Designing an antibody Fv against ribonuclease P protein component 1

The target was archaeal ribonuclease P protein component 1, a subunit of the enzyme that trims precursor tRNA. Its site lay across strands, loops and a helical segment, mixing hydrophobic and charged side chains.

Target sequence: MTEMNTTWIGQLLTVVESTDPTLIGRSGNVIDETQKTLTILENGHERVFGKAAIQFTLNDGTTVLSGSSLRQRPEDRMSRNYKEA

Starting design: VH: QVQLQQSGPRLVRPSQTLSLTCAISGDSISKSLAFWSWIRQSPSRGLEWLGRTYVPVGWRNDYAVSVKSRITVNPDTSRNQFTLQLNSVTPEDTALYYCARTHLGGSGLGPFAFDYWGQGTLVTVSS VL: QSALTQPASVSGSPGQSITISCTGTSSDIGEYDYVNWYQQHPDKAPKVLLYEVSNRPSGVSSRFSGSKSGNTASLTISGLQAEDQADYHCSSLASSNPLVFGGGTKLTVL

Predicted complex (target, then binder):
Amino acid sequence: MTEMNTTWIGQLLTVVESTDPTLIGRSGNVIDETQKTLTILENGHERVFGKAAIQFTLNDGTTVLSGSSLRQRPEDRMSRNYKEA
Amino acid sequence: QVQLQQSGPRLVRPSQTLSLTCAISGDSISKSLAFWSWIRQSPSRGLEWLGRTYVPVGWRNDYAVSVKSRITVNPDTSRNQFTLQLNSVTPEDTALYYCARTHLGGSGLGPFAFDYWGQGTLVTVSS
Amino acid sequence: QSALTQPASVSGSPGQSITISCTGTSSDIGEYDYVNWYQQHPDKAPKVLLYEVSNRPSGVSSRFSGSKSGNTASLTISGLQAEDQADYHCSSLASSNPLVFGGGTKLTVL
């Protein structure tokens, strides 16, 4: 599972589900990640999303990532051994 | 190529329910990362977004504040279509009704631009 | 009334440039860069002309351009042609609804 073991910085994030319906479909390149947040550059503006509030895809990928289950520091996420079920 | 084909009655009496169907070909309501909307148009109000349905990640509907107490949008994944139900209509609901798509993926124009529209159905609410 | 304000009508002669305005608020056009423009000929469904302020879909002429400043978005049609005679609608993401429309503008080519 290479998406979880690589940096998301520079990848195009698209929100595909959210507790806030105005977020669904919003997109931009990831410029920062913390344990609980993702920051994207959307049309020249920095937008901070709580990971718990979104499900998203990276670039044109079809794998939906659930931000609520990925609330880890990026260095911890990238070194973790993810099992494929 | 995506096509949206509308059907439903053109005359509805006041206090009844307006019901329209939009059949989808060239795309999948169950699998596409897309919103499927109903929009109406009248001379006095112009275009008015009414509501939408979104199926693939987790089924959800969103409705315009102005009609949320009277509207239901239902997806039908087995027939690849979606419906509008608008309850308790009055003559002010007389309009040309459209269904339309927005698409989240790279082949679309983003979640807020309607890239495909149905042919339109003029619905008259009159006694 | 419409959430976004457009002039009810504009006119121009062939070859001229015209601009149609779409004015909203700081909670729609001012906040977001999700302004779209639609062209609608009589008895036809609207067609996307511009999306996300200034982007043209494939097949849309470069005579159509878009911009925004503050709470106002603008559609400019250069080299006006008879077939440009149509209704023009703007829309935007808004904090209160995923989508709001302008009242529409009827363009007459003289």

Numbering ran sequentially along each chain, without an antibody scheme. Initially, the heavy chain covered the surface around target Val16, Glu17, Pro21 and Ile24, while the light chain met target Arg26, Glu42, Asn43 and Arg47. All structures and binding effects were model predictions, and experiments might show otherwise.

1. Heavy-chain V57M + R60W with light-chain E31Q made predicted binding weaker than that of the starting design. Heavy-chain Val57 had rested against target Val16, Glu17 and Val64, while heavy-chain Arg60 and light-chain Glu31 had formed salt bridges with target Glu17 and Arg47, respectively. Removing both charges was a plausible cost, but the candidate could not be placed reliably on the target.

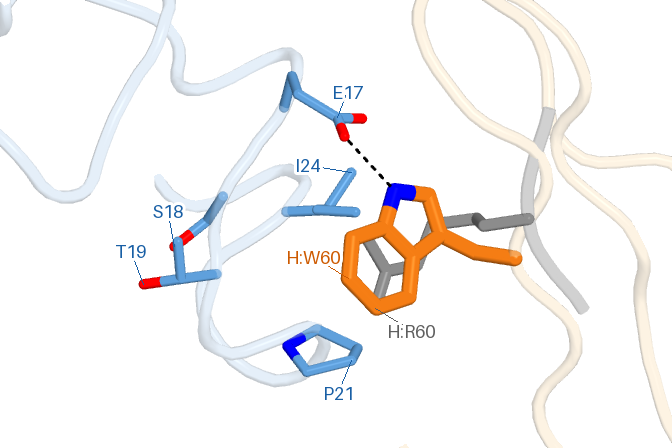
Heavy-chain R60W near target Glu17 and Ser18, with the old side chain gray, the new one orange and target residues blue. Here and below, any dashes link polar atoms that lie close in one sampled model; the discussion ignores those that don't recur across predictions.

2. Heavy-chain Y54D + V57I was predicted to be harmful. Both original residues had touched target Val16, and the tyrosine had hydrogen-bonded to its backbone. The new arrangement was uncertain, though a short, charged aspartate probably suited this hydrophobic patch poorly.

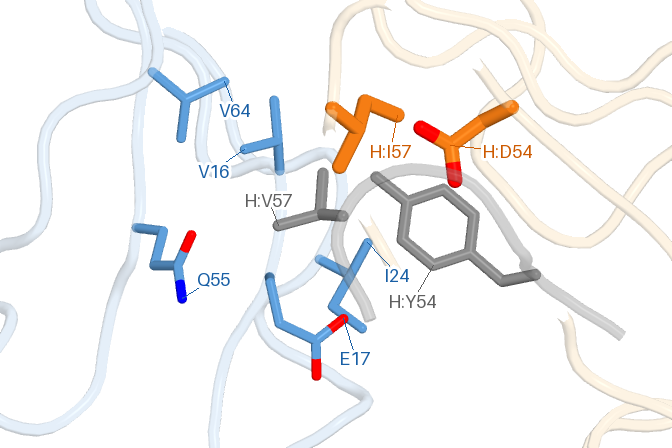
Heavy-chain Y54D + V57I near target Val16, Glu17 and Val64.

3. With heavy-chain P111N + F112E, predicted binding was reduced. These CDR-H3 residues had lain against target Gly25 and Arg26, respectively. No dependable pose emerged, but exchanging two rings for flexible polar groups may have cost both loop rigidity and packing.

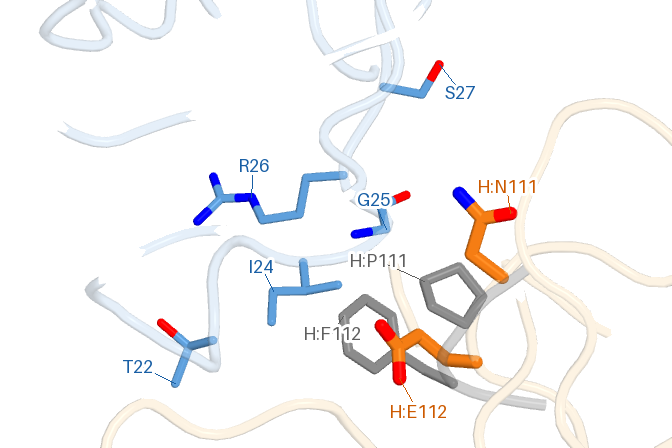
Heavy-chain P111N + F112E, overlaid on the earlier pose, near target Gly25 and Arg26.

4. Heavy-chain F35V + Y54R with light-chain Y34E gave weaker predicted binding. The three aromatic residues had contacted target Ile24, Val16 and Glu42, in that order. The new glutamate might have repelled target Glu42, although the binding geometry remained unresolved.

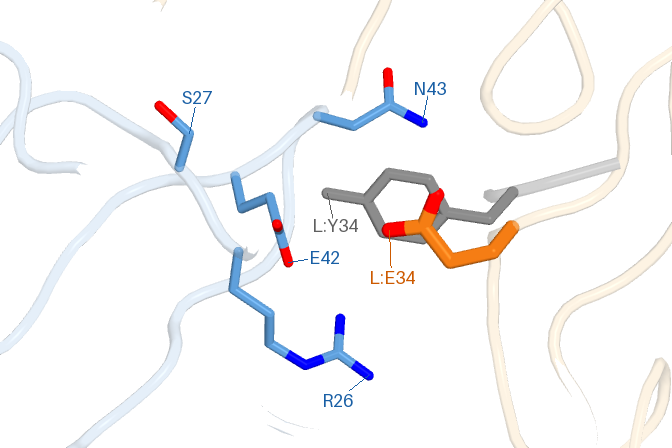
Light-chain Y34E near target Arg26 and Glu42.

5. Heavy-chain R52Q + R60G reduced predicted binding. The arginines had hydrogen-bonded to the backbone of target Pro21 and Ser18, respectively, and the second had also paired with target Glu17. Glutamine is shorter and neutral, and glycine has no side chain, so these bonds were probably lost, though no trustworthy pose could confirm it.

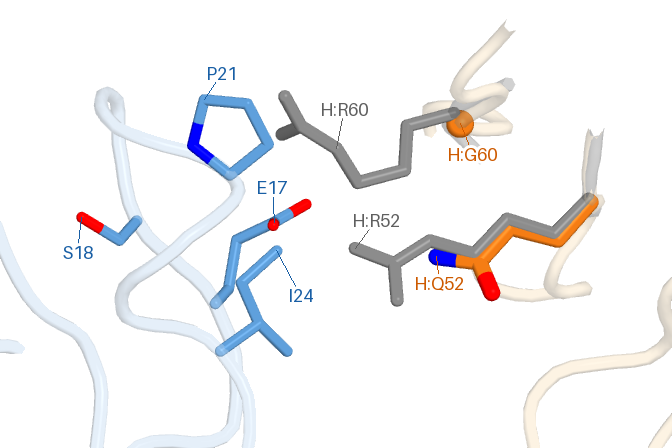
Heavy-chain R52Q + R60G, overlaid on the earlier pose, near target Glu17, Ser18 and Pro21.

6. Heavy-chain R60W with light-chain Y34T was predicted to be harmful. The substitutions removed the charge facing target Glu17 and the ring that had carried a hydroxyl to target Glu42. Threonine's hydroxyl may have lacked the reach, but the new contacts could not be established.

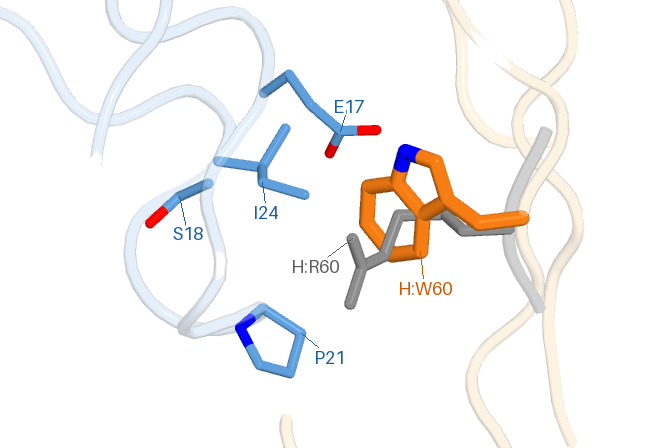
Heavy-chain R60W, overlaid on the earlier pose, near target Glu17 and Ile24.

7. After heavy-chain F112M with light-chain Y34N, predicted binding was weaker, leaving the starting design as the current lead. The replaced rings had packed against target Arg26 and Glu42, respectively. The candidate's placement was unclear, but its slimmer side chains may have covered those residues less well.

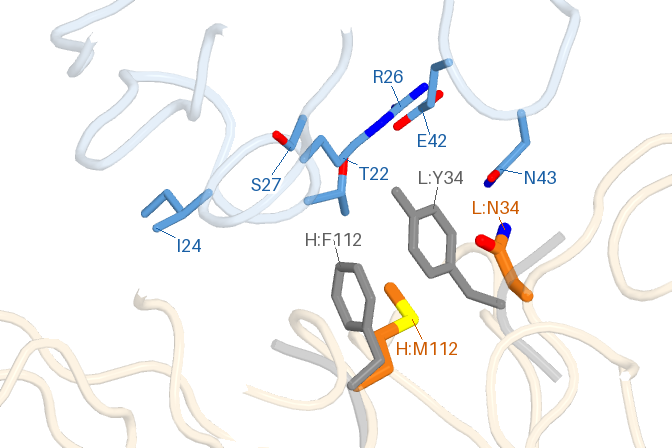
Heavy-chain F112M and light-chain Y34N, overlaid on the earlier pose, near target Arg26 and Glu42.

8. Heavy-chain P56L + G58R made predicted binding much stronger, and this candidate became the current lead. The proline had made no lasting contact, whereas leucine packed against target Val16. The glycine had only grazed target Glu17, whereas arginine formed a salt bridge with it. Matching a hydrophobic residue and a neighbouring charge together apparently outweighed the loss of heavy-chain Tyr54's hydrogen bond and packing with target Val16.

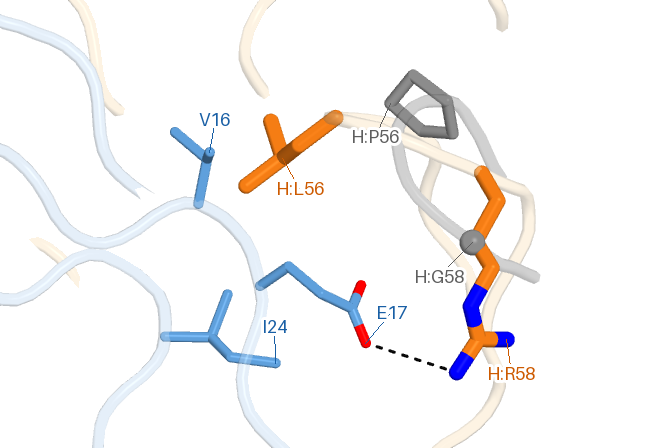
Heavy-chain P56L + G58R near target Val16 and Glu17.

9. Heavy-chain F112W with light-chain E52T + P98L improved predicted binding and was carried forward. Light-chain Glu52 had merely brushed target Asn43, while threonine packed against target Asn43 and His45, hydrogen-bonding to the latter through its own backbone. Light-chain Leu98 firmed up a faint contact with target Pro21. However, heavy-chain Trp112 gave up target Arg26 and only skimmed target Pro21 and Thr22, and light-chain Glu31 lost its bonds to target Arg47. The added packing probably compensated, though no substitution was tested alone.

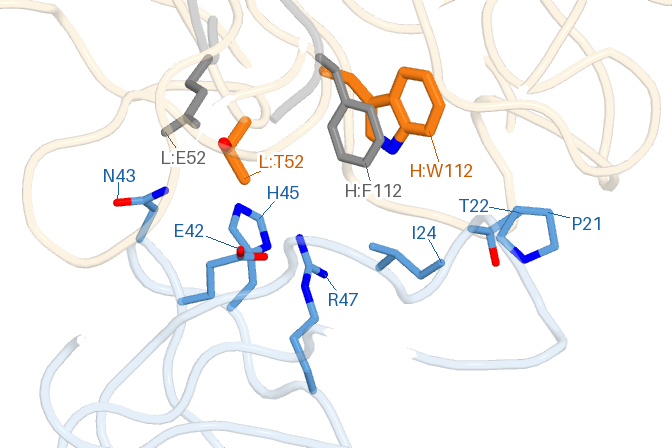
Light-chain E52T and heavy-chain F112W near target Pro21, Thr22, Asn43 and His45.

10. Heavy-chain L104K + W112Y greatly reduced predicted binding. Lysine traded leucine's contact with target Gly25 for packing and a hydrogen bond at target Ser27, and tyrosine bonded to the backbone of target Pro21, Thr22 and Ile24. Elsewhere, heavy-chain packing against target Arg26, Asp60 and Val64 was lost. New hydrogen bonds must repay the cost of shedding water, and these perhaps could not also offset the lost packing.

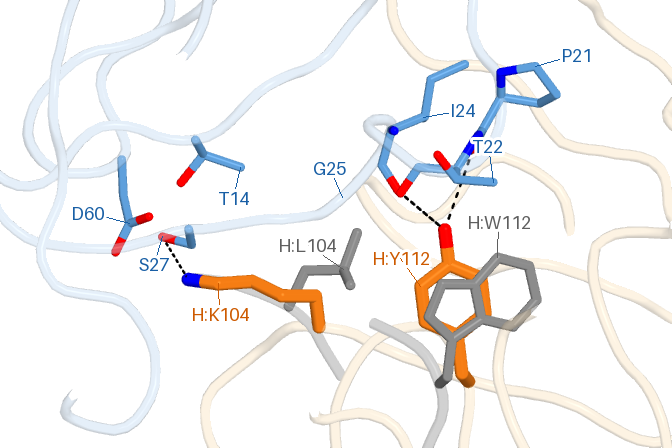
Heavy-chain L104K + W112Y near target Pro21, Thr22, Ile24 and Ser27.

11. Heavy-chain L56K + G106P with light-chain L98F was predicted to be very harmful. The leucines had covered target Val16 and Pro21, respectively, and the glycine had lightly touched target Leu12, Ser27 and Asp60. Without a credible pose, a misplaced charge, a constrained loop and an oversized ring all remained possible causes.

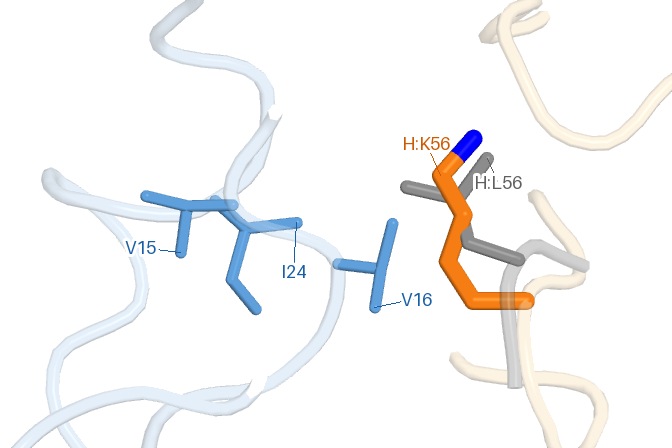
Heavy-chain L56K, overlaid on the earlier pose, near target Val15 and Val16.

12. With heavy-chain L56R + P111T, predicted binding was much weaker. A charge again replaced the leucine beside target Val16, and the proline against target Gly25 and Arg26 was removed. The complex was poorly defined, so a preference for nonpolar residues here was only an inference.

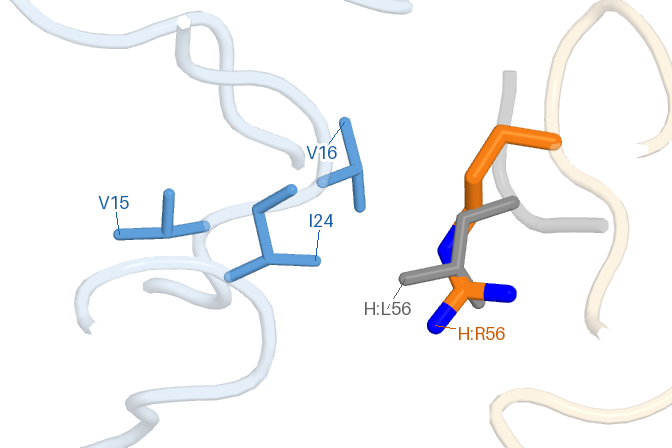
Heavy-chain L56R, overlaid on the earlier pose, near target Val16 and Ile24.

13. Heavy-chain H103P + W112F gave stronger predicted binding and became the current lead. The restored phenylalanine packed against target Thr22, which tryptophan had scarcely reached, and light-chain Leu98 gained contact there too. Neither histidine nor proline at heavy-chain position 103 touched the target consistently, so any contribution was presumably indirect, perhaps through the shape of CDR-H3.

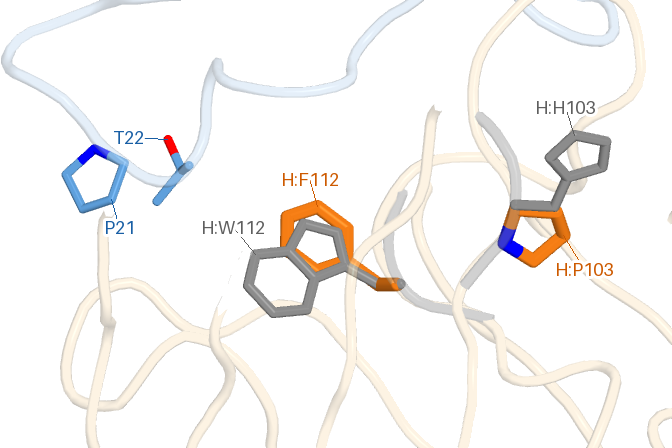
Heavy-chain H103P + W112F with target Pro21 and Thr22.

14. Heavy-chain G105S with light-chain D33G sharply reduced predicted binding. In the current lead, light-chain Asp33 had hydrogen-bonded to target His45 and formed a salt bridge with target Arg47, whereas glycine made only marginal contacts. The serine found no steady partner, the pose shifted, and heavy-chain Gly106 lost its backbone hydrogen bond to target Asp60. Both substitutions may have contributed.

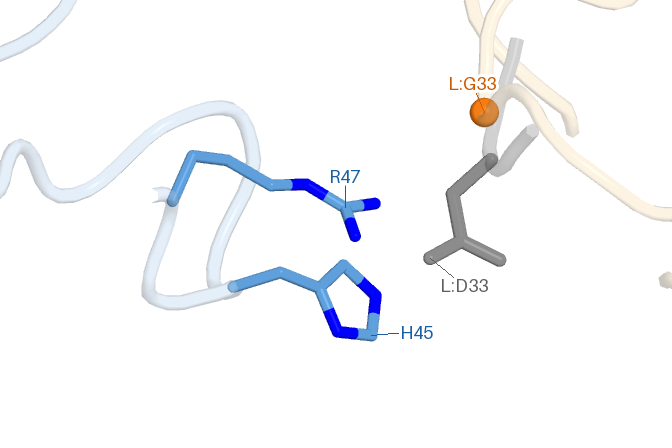
Light-chain D33G near target His45 and Arg47.

15. Heavy-chain G105N with light-chain N55Q was predicted to be harmful. Light-chain Gln55 preserved the packing and hydrogen bond with target Asn43, but heavy-chain Asn105 lost glycine's faint contacts. The bond from heavy-chain Gly106 to target Asp60 disappeared, as did light-chain Tyr34's bond to target Arg26 and light-chain Tyr51's packing against target Asn43. The damage therefore seemed to fall on neighbouring contacts.

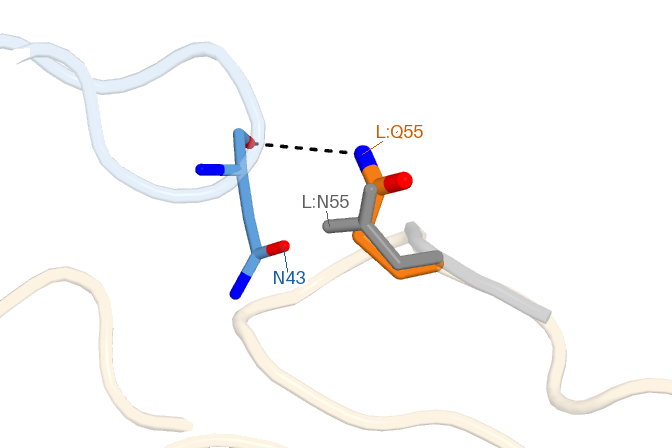
Light-chain N55Q near target Asn43.

16. Heavy-chain G105R + P111G left predicted binding much weaker. Arginine reached target Leu12, but glycine surrendered proline's packing against target Gly25 and Arg26. Heavy-chain Phe112 took over that surface at the expense of target Thr22, and hydrogen bonds to target Pro21 and Asp60 were lost, suggesting an unfavorable loop rearrangement.

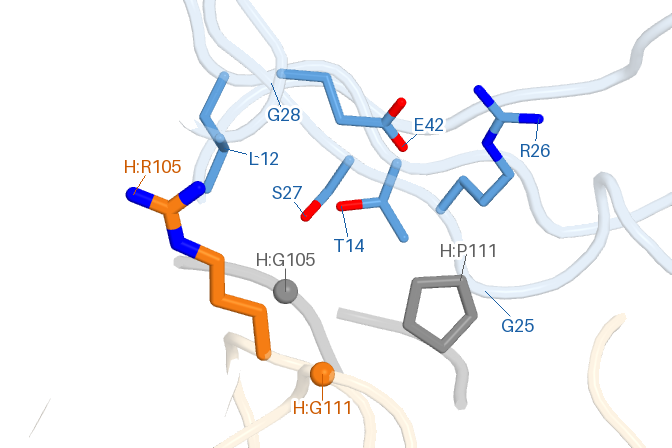
Heavy-chain G105R + P111G near target Leu12, Gly25 and Arg26.

Candidate 13 was best overall, with much stronger predicted binding than the start and a confidently modelled interface. It retained heavy-chain P56L + G58R + H103P and light-chain E52T + P98L.

Final design: VH: QVQLQQSGPRLVRPSQTLSLTCAISGDSISKSLAFWSWIRQSPSRGLEWLGRTYVLVRWRNDYAVSVKSRITVNPDTSRNQFTLQLNSVTPEDTALYYCARTPLGGSGLGPFAFDYWGQGTLVTVSS VL: QSALTQPASVSGSPGQSITISCTGTSSDIGEYDYVNWYQQHPDKAPKVLLYTVSNRPSGVSSRFSGSKSGNTASLTISGLQAEDQADYHCSSLASSNLLVFGGGTKLTVL

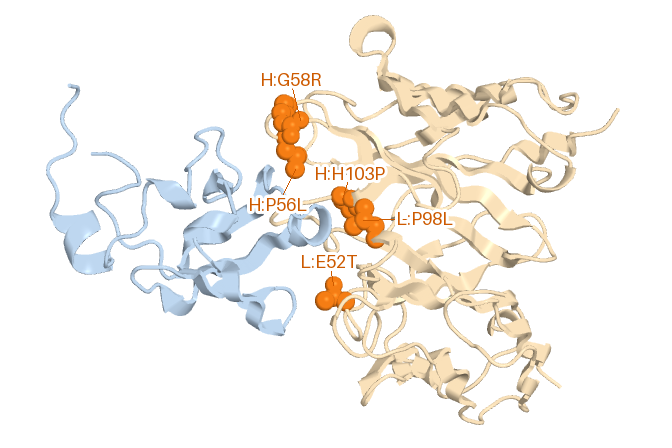
The final complex, with the target pale blue, the binder pale orange and side chains differing from the start as orange spheres.

Because substitutions always came in groups, individual preferences remained inferences. On the heavy chain, the predictions favored hydrophobic Leu56 and Val57 against target Val16, positive Arg58 and Arg60 at target Glu17, and Arg52 reaching the backbone of target Pro21. They also favored aromatic heavy-chain Phe35 and Tyr54 against target Ile24, and a CDR-H3 with Pro103, Leu104, Gly105, Gly106, Pro111 and Phe112.

On the light chain, the favored pattern was acidic Asp33 facing target His45 and Arg47, Tyr34 offering its ring and hydroxyl to target Glu42, small polar Thr52 beside target Asn43, and hydrophobic Leu98 over target Pro21 and Thr22. The predictions disfavored combinations that removed salt-bridging side chains, put charge beside target Val16, replaced heavy-chain Pro111 or light-chain Tyr34, or gave heavy-chain Gly105 a side chain.